Mutating a nanobody against a methyltransferase type 11 domain protein

The target is a methyltransferase type 11 domain-containing protein: MQYDHVDYCQRVDQLGNFATASASLIYACHVLEHFSRWDYTKVLKEWHRVLEPGGVLRLSVPDFAACAKLYYEEGLQSGLTGLVGLVVGGQRDQYDFHGMIFDEQILTGSLLEVGFTSVRPWDWRHVEHGQIDDYSQAYLPHMDKEHGLLMSLNLEATA

The starting nanobody, numbered sequentially like the target, is: QVQLVESGGGLVQAGGSLRLSCAASGYTDSILAMGWFRQAPGKEREGVAAMWLRGPFLLYADSVKGRFTISRDKGKNTVYLQMDSLKPEDTATYYCAAGTRDSTDGLYNHWGQGTQVTVSS

The predicted pose of the binder on its target:
């Protein structure tokens, strides 16, 4: 039985319509953080199963280190203004909650534990789907992609 | 109920392109994901590409890597499969699939009737 607030996010952890080792790429942008701290590694395992050896899992999640950097450097005047949604989700409906927060160390460790290798950053300017303006391109100040701080942790790994 | 209608199939020479469309109708607010599957005669059905409608989630099969692109029409619940550099082995019936929040057995629980793609050498 699923809880309402994770209903749609947990659906991507169930790729039973896709055979083991049948995909070369899974790209998930601001999806993984909607799973609980209890469930997100199960999601990574299912994505690992579907990827062929040498296939790529490409992830984007809110970057807690970026949030902390911005808070420390500018937050004494603004506090958490502008950061709440990155940490706990926008909460605009029952599905827009974050169940987990990530930094590079936690996400890398989880990917390695599941069986991925070659964990590395990726640049939205250099990928085929980079034409889609999604949260992998989320900068603060809003839309300042030249001088702003990227608020997304963009990591990819080889299955 | 969700209904899916595929279109855009046909006969094309190797190296050519086709664009498949899948229009979703009915209770479309419940759709979380849409994707494309294909089945050639005598073969198992295979997933080709998938996307998540409530955020960017993309999956591509190895056999179509770099040649096919899934996309959507915002606000119309229409998903496309752009197929470039087609090969005879891409010949198959292509099915659109949708996953709703009610699905109990995998991501996809609604299927179209299919559209034929034939790639001649």
């Amino acid at each position: 039985m699923q809880y309402d607030h994770v209903d749609y996010c947990q659906r991507v952890d169930q790729l039973g319509n896709f055979a083991t080792a049948s995909a070369s790429l899974i790209y998930a942008c601001h999806v993984l953080e909607h799973f609980s701290r209890w469930d997100y590694t199960k999601v990574l395992k299912e994505w690992h199963r579907v990827l062929e050896p040498g296939g790529v899992l490409r992830l984007s999640v809110p970057d807690f280190a970026a949030c902390a950097k911005l808070y420390y450097e500018e937050g004494l005047q603004s506090g958490l203004t502008g950061l709440v949604g990155l940490v706990v989700g926008g909460q605009r409906d029952q599905y827009d909650f974050h169940g987990m927060i990530f930094d590079e160390q936690i996400l890398t460790g989880s990917l390695l534990e599941v069986g991925f290798t070659s964990v590395r950053p990726w640049d939205w300017r250099h990928v085929e789907h980079g034409q889609i303006d999604d949260y992998s391109q989320a900068y603060l100040p809003h839309m300042d992609k030249e001088h702003g701080l990227l608020m997304s942790l963009n990591l990819e790994a080889t299955a | 109920q969700v209904q899916l209608v595929e279109s855009g199939g046909g006969l094309v020479q190797a190296g050519g392109s086709l664009r498949l469309s899948c229009a979703a109708s009915g209770y479309t607010d419940s759709i979380l994901a849409m994707g494309w599957f294909r089945q050639a005669p005598g073969k198992e059905r295979e997933g080709v590409a998938a996307m998540w409608l409530r955020g960017p989630f993309l999956l591509y099969a190895d056999s179509v890597k770099g040649r096919f692109t899934i996309s959507r029409d915002k606000g119309k619940n229409t998903v496309y499969l752009q197929m470039d550099s087609l090969k005879p082995e891409d010949t198959a019936t292509y099915y659109c699939a949708a996953g709703t929040r009610d699905s109990t057995d995998g991501l996809y629980n609604h299927w179209g009737q299919g559209t034929q793609v034939t790639v001649s050498s």

All structures and effects on binding described here are computed predictions, not laboratory measurements.

For the first design, F57Y/L107V, the predicted verdict on binding is unfavorable. In the starting binder, Phe57 of CDR2 sits among the target's Val12, Leu15, Ile26, Ala28 and Trp47, while Leu107 of CDR3 rests against target Arg11. The mutant cannot be placed reliably on the target. A tyrosine hydroxyl may be costly in such nonpolar surroundings, but the shortening at position 107 could also be responsible. The starting sequence remains the working design.

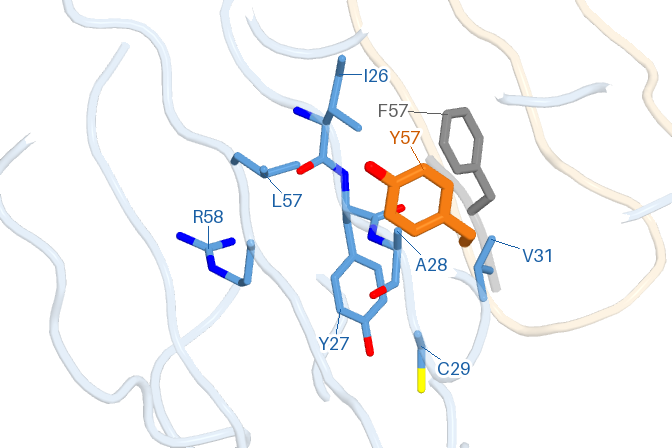
F57Y laid onto the earlier pose near target Ile26, Ala28 and Val31, with the old side chain gray, the new one orange and target residues blue. Here and below, any dashes link polar atoms that lie close in one sampled model; the text goes by what most predictions agree on, which may be fewer bonds.

When R101P is introduced into the working design, predicted binding holds about steady. Arg101 of CDR3 makes a backbone hydrogen bond to target Arg11, whereas proline only grazes target Tyr8, Arg11 and Tyr95. The binder's Arg54 and Leu107 also lose their hold on target Tyr8 and Arg11, respectively. These losses carry no evident cost here, but with nothing gained, the mutation is set aside.

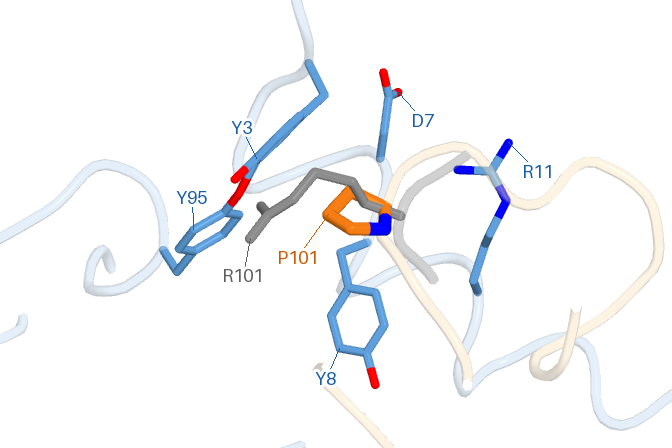
R101P with target Asp7, Tyr8, Arg11 and Tyr95.

The computed effect of Y108K on binding is unfavorable. Tyr108 of CDR3 lies against Asn17 and Phe18 in a target loop and makes a backbone hydrogen bond to Asn17. With lysine, no dependable binding arrangement emerges. A flexible, charged chain is probably a poor substitute for a flat ring beside the target's phenylalanine, and tyrosine stays.

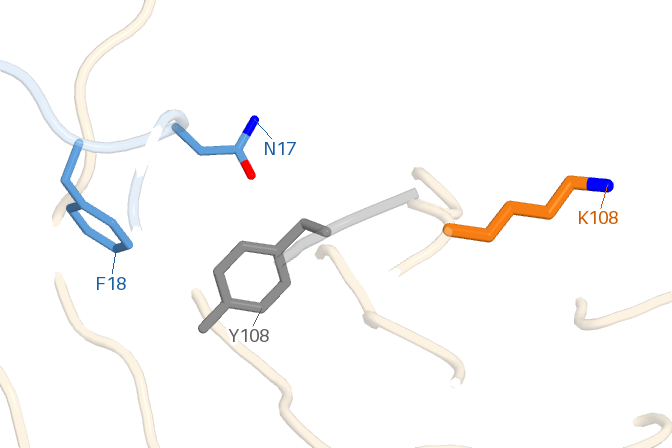
Y108K laid onto the earlier pose beside target Asn17 and Phe18.

Looking at L107F, the predicted verdict is roughly neutral. The binder's Leu107 touches target Arg11 and makes a backbone hydrogen bond to Asn17, while phenylalanine merely brushes target Gln14 and Asn17. The position seems to have room for a ring without offering it a pocket to fill. The working design keeps leucine.

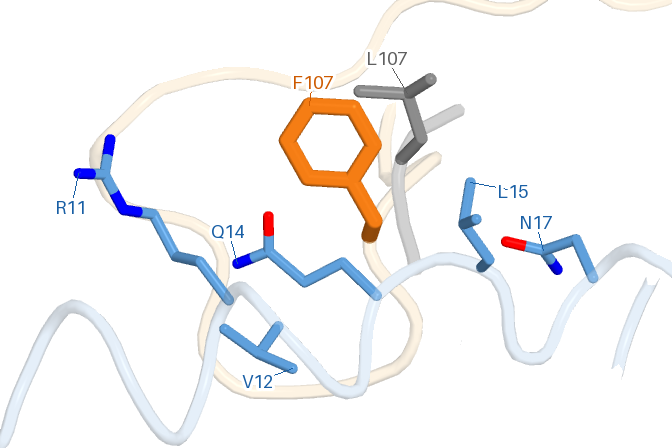
L107F with target Arg11, Gln14 and Asn17.

With A50Y/T100I in the working design, predicted binding declines. The binder's small Ala50, in CDR2, meets target Phe18, and Thr100 of CDR3 has only a glancing contact with target Arg11. The double mutant's placement is uncertain. Tyrosine may crowd the space that Phe18 occupies, although its effect cannot be separated from that of isoleucine. Neither is kept.

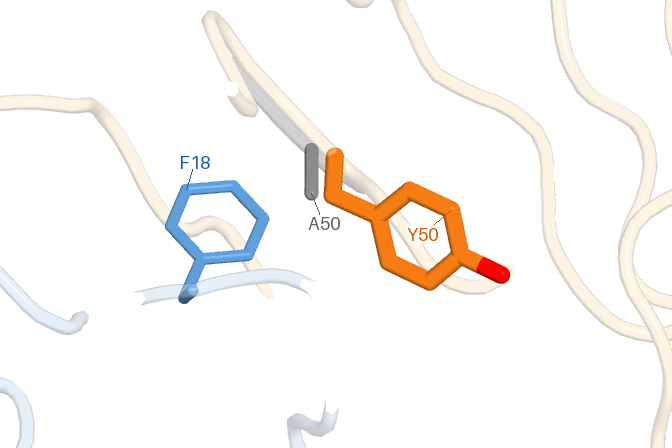
A50Y beside target Phe18.

The modelled effect of L32F/F57N is unfavorable. Leu32 of the binder's CDR1 leans on Tyr8 in a target helix, and Phe57 fills the nonpolar site around target Val12, Ile26 and Trp47. No trustworthy pose is found for the mutant. Small, polar asparagine would be expected to leave that site poorly filled, though the added bulk at position 32 may contribute. Both mutations are dropped.

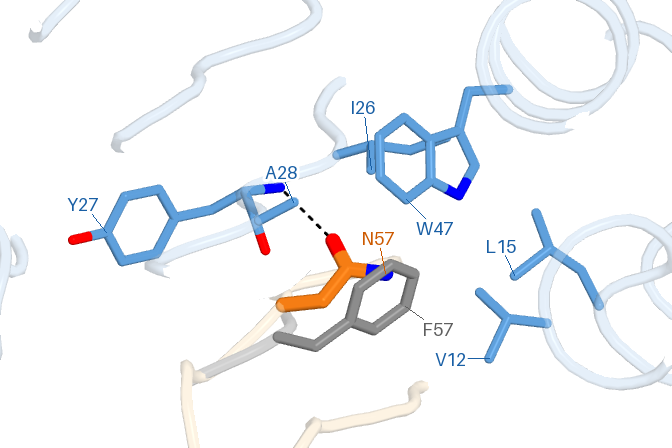
F57N among target Val12, Leu15, Ile26, Ala28 and Trp47.

For L59R, the predicted verdict is unfavorable. Leu59 of CDR2 nestles against target Phe18, Ala23 and Ile26, and the arginine variant has no well-supported position on the target. All of these neighbors are nonpolar, so the likely difficulty is burying a long, charged side chain with nothing to pair it with. Leucine is retained.

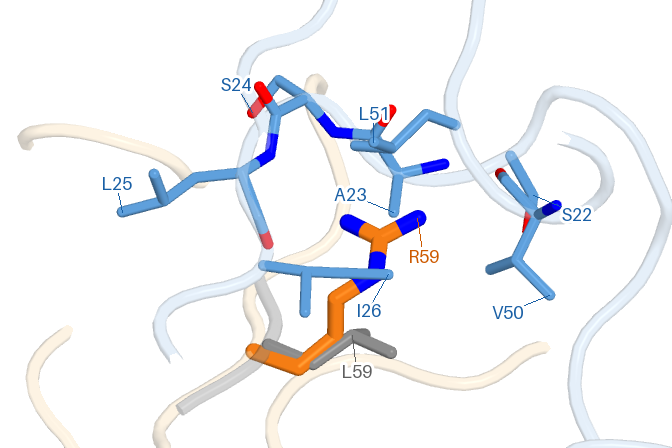
L59R laid onto the earlier pose near target Ala23, Leu25 and Ile26.

When Y108F is introduced, predicted binding improves. Like the tyrosine before it, the binder's Phe108 lies against target Asn17 and Phe18 and makes the backbone hydrogen bond to Asn17. The unchanged contacts do not explain the gain. One possibility is that the ring does the useful work, while the hydroxyl costs something to remove from water. This variant becomes the working design.

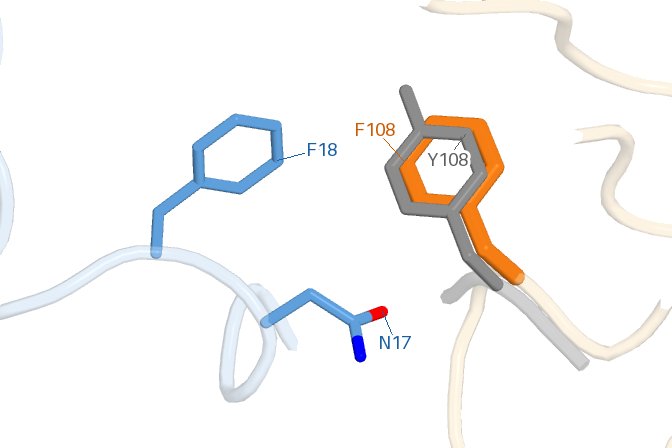
Y108F beside target Asn17 and Phe18.

The computed effect of F57L is unfavorable. In the working design, Phe57 reaches target Val12, Ile26, Ala28 and Trp47, but leucine reaches only Ala28. The binder's Trp52 trades target Tyr8 for Val31, Ser103 loses its backbone hydrogen bond to target Arg11, and Leu107 gains one to target Gln14. Because leucine is also nonpolar, this single mutation suggests that the site needs the size and shape of phenylalanine as well as its hydrophobicity. Phe57 stays.

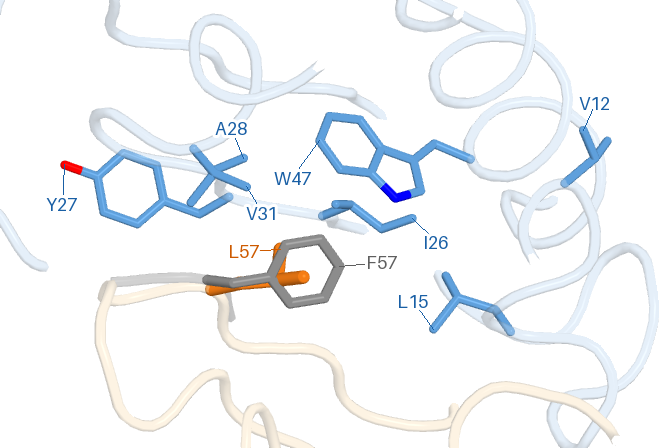
F57L among target Val12, Ile26, Ala28 and Trp47.

Looking at G55P, the predicted verdict is strongly favorable. Gly55 of CDR2 has no lasting contact with the target, whereas proline settles against target Cys9, His30 and Val31. The binder's Asp62 and Leu107 pick up contacts with target Ser22 and Gly16, respectively, while Pro56 moves off target Asp134. The gain plausibly comes from placing nonpolar atoms on an unused surface, perhaps helped by a stiffer loop. Pro55 joins Phe108 in the working design.

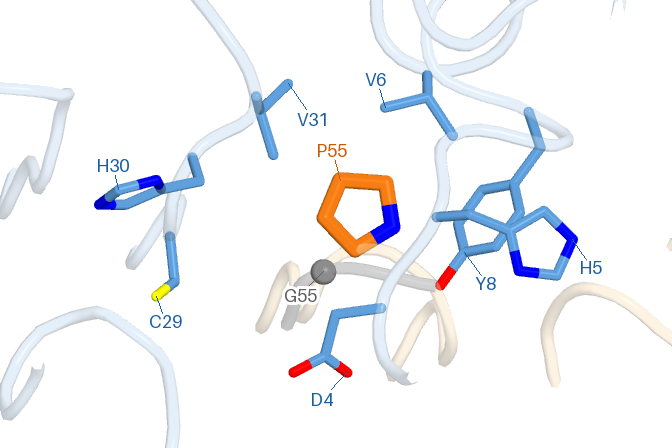
G55P with target Tyr8, His30 and Val31.

When R101P is introduced into this newer working design, predicted binding declines sharply. Proline preserves the backbone hydrogen bond to target Arg11, and the binder's Leu107 gains contact with that residue. However, binder Leu32 leaves Arg11, Ala61 loses a backbone hydrogen bond to target Ser24, and Asp62 slips off target Ser22. These scattered changes may reflect a shift of the whole binder, though they do not clearly account for so large a drop. A mutation tolerated in one background can be costly in another, and Arg101 stays.

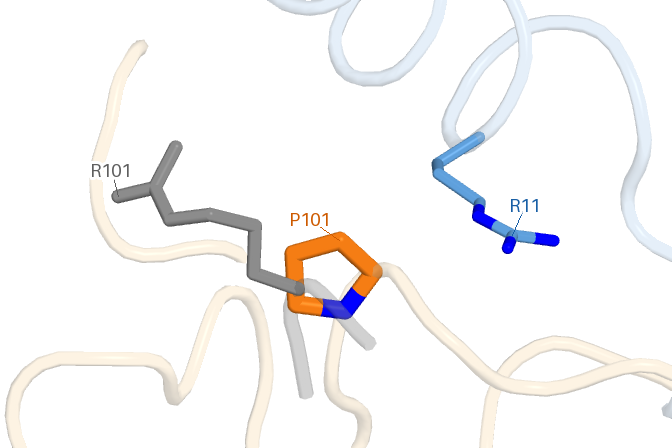
R101P beside target Arg11, with the old binder laid onto the new pose.

The modelled effect of P55F is close to nil. Phenylalanine keeps proline's contact with target Val31 and exchanges Cys9 and His30 for Gln10 and Val12. The binder's Leu32 and Trp52 also engage target Gln10, Trp52 with a hydrogen bond to its backbone, while Phe57 loses target Leu15 and Leu107 loses target Gly16. Since the two residues perform similarly, nonpolar contact near Val31 may matter more than proline's rigidity. The working design keeps Pro55.

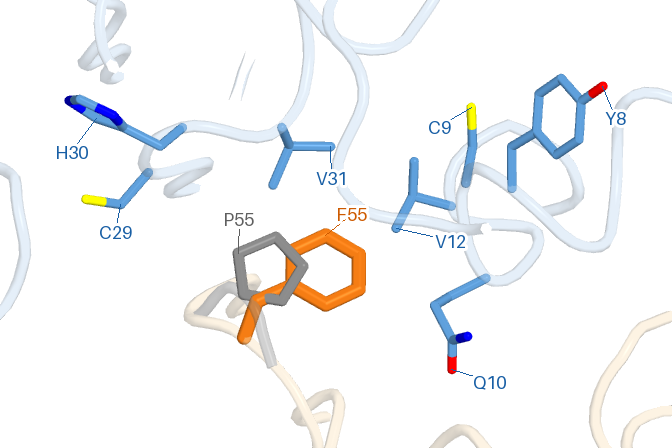
P55F with target Cys9, Gln10, Val12, His30 and Val31.

For P56L/G99L, the predicted verdict is favorable. Leu56 of CDR2 preserves proline's backbone hydrogen bond with target Cys29, and its side chain extends to target Tyr27 and Ile132. In CDR3, Leu99 lies against target Arg11, where glycine made no steady contact, and nearby Leu107 comes to rest on target Asn17. Both new leucines could help by covering more surface, since even arginine has a nonpolar stem. Their contributions are not separated, and both are carried forward.

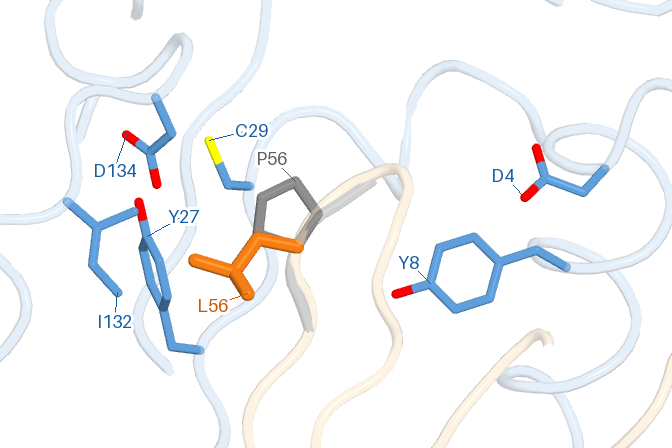
P56L with target Tyr27, Cys29, Ile132 and Asp134.

With L58Y in the working design, predicted binding declines. Tyrosine keeps what Leu58 of CDR2 provides: a backbone hydrogen bond with target Tyr27 and contact with Tyr27 and His129. The differences lie nearby, where the binder's Leu56 moves from target Ile132 to Asp134, Pro55 loses target His30, and Trp52 loses target Phe18. A rigid ring may nudge CDR2 out of its better fit, and the mutation is not kept.

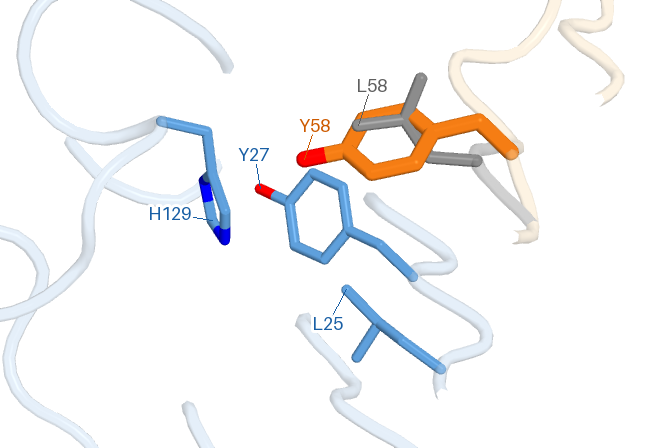
L58Y with target Leu25, Tyr27 and His129.

The computed effect of L58H is strongly unfavorable. Histidine also preserves the binder's contacts with target Tyr27 and His129, and it disturbs binder Trp52, Pro55 and Leu56 just as tyrosine does. The contacts therefore do not explain why it fares so poorly, although its polar ring may be harder to bury. Both results suggest a preference for an aliphatic side chain, and Leu58 remains.

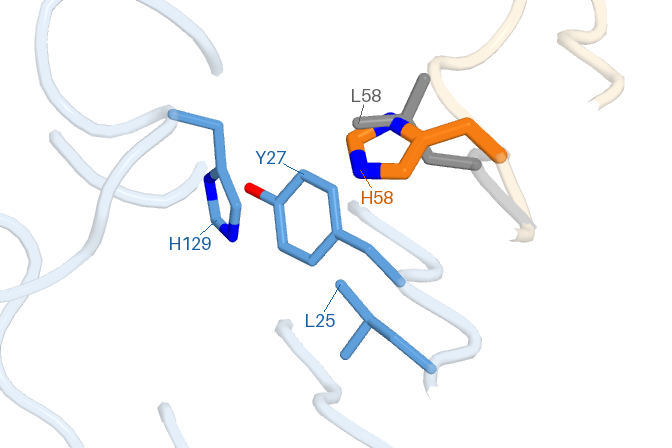
L58H with target Leu25, Tyr27 and His129.

Looking at F108V, the predicted verdict is strongly unfavorable. Valine maintains the binder's contact and backbone hydrogen bond with target Asn17 but falls short of Phe18, which also loses touch with binder Trp52. Taken with the lysine and tyrosine results, this suggests that position 108 needs an aromatic ring that reaches the target's phenylalanine. Phe108 is retained.

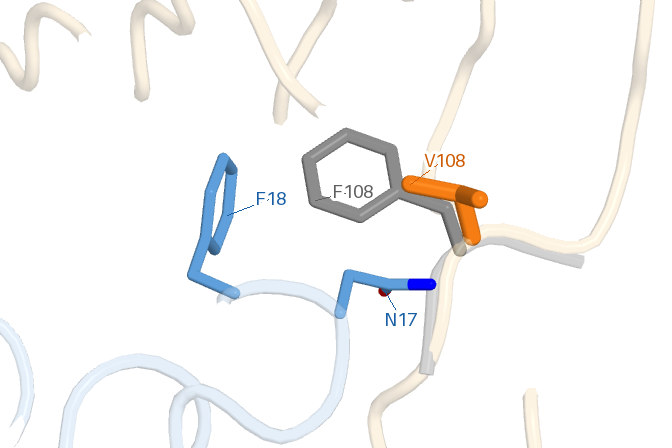
F108V beside target Asn17 and Phe18.

When A50L is introduced, predicted binding declines sharply. Leucine touches target Phe18 as alanine does, but the binder's framework residue Phe37 loses that contact. In CDR3, Leu99 leaves target Arg11 and Leu107 leaves target Gly16. The larger side chain probably takes up room that Phe18 needs and props the surfaces apart, which would also fit the earlier design containing A50Y. Ala50 stays.

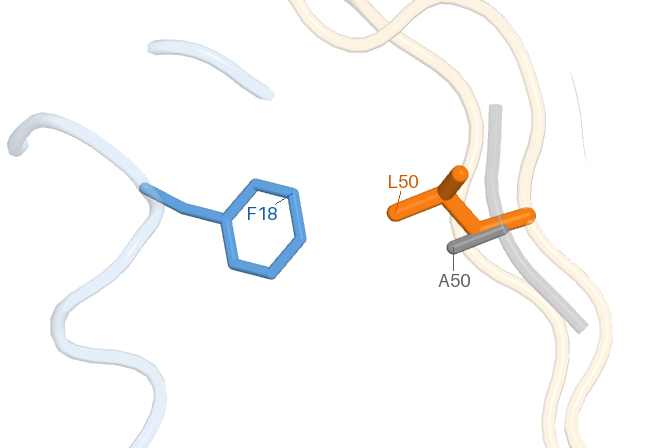
A50L beside target Phe18.

The best design overall carries G55P/P56L/G99L/Y108F, has a confidently modelled interface, and is predicted to bind far better than the starting nanobody: QVQLVESGGGLVQAGGSLRLSCAASGYTDSILAMGWFRQAPGKEREGVAAMWLRPLFLLYADSVKGRFTISRDKGKNTVYLQMDSLKPEDTATYYCAALTRDSTDGLFNHWGQGTQVTVSS

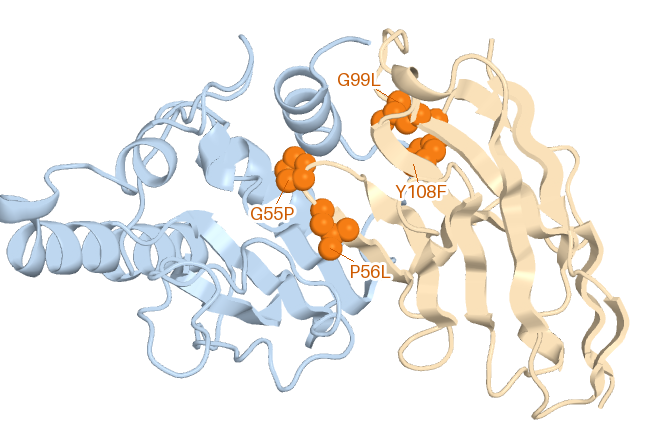
The final complex, with the target pale blue, the binder pale orange and the side chains that differ from the start as orange spheres.

Against this target, the predictions favor a largely nonpolar interface held in register by backbone hydrogen bonds. Binder Leu56, Leu58 and Tyr60 pair with the target strand running from Ser24 to Cys29, and Ala61 and Asp62 continue the bonding to target Ser24 and Ser22. Along this stretch, position 57 is best served by phenylalanine, which fills the site lined by target Val12, Leu15, Ile26, Ala28, Val31 and Trp47. Positions 58 and 59 suit leucine, and position 55 benefits from a nonpolar side chain, proline or phenylalanine, near target Val31.

Target Phe18 forms a second focus, surrounded by binder Phe37, Ala50, Trp52, Leu59 and Phe108. Here the predictions favor a small residue at position 50 and an aromatic ring without a hydroxyl at 108. Leucines at 56 and 99, favored as a pair, extend the interface to target Ile132 and Arg11. Arginine is worth keeping at 101, where in the final model it forms a salt bridge with target Asp7.

The changes to avoid, on these predictions, are added bulk at binder position 50, a smaller side chain at 57, polar rings at 58, a positive charge at 59, lysine or valine at 108, and proline at 101 once Pro55 and Phe108 are in place.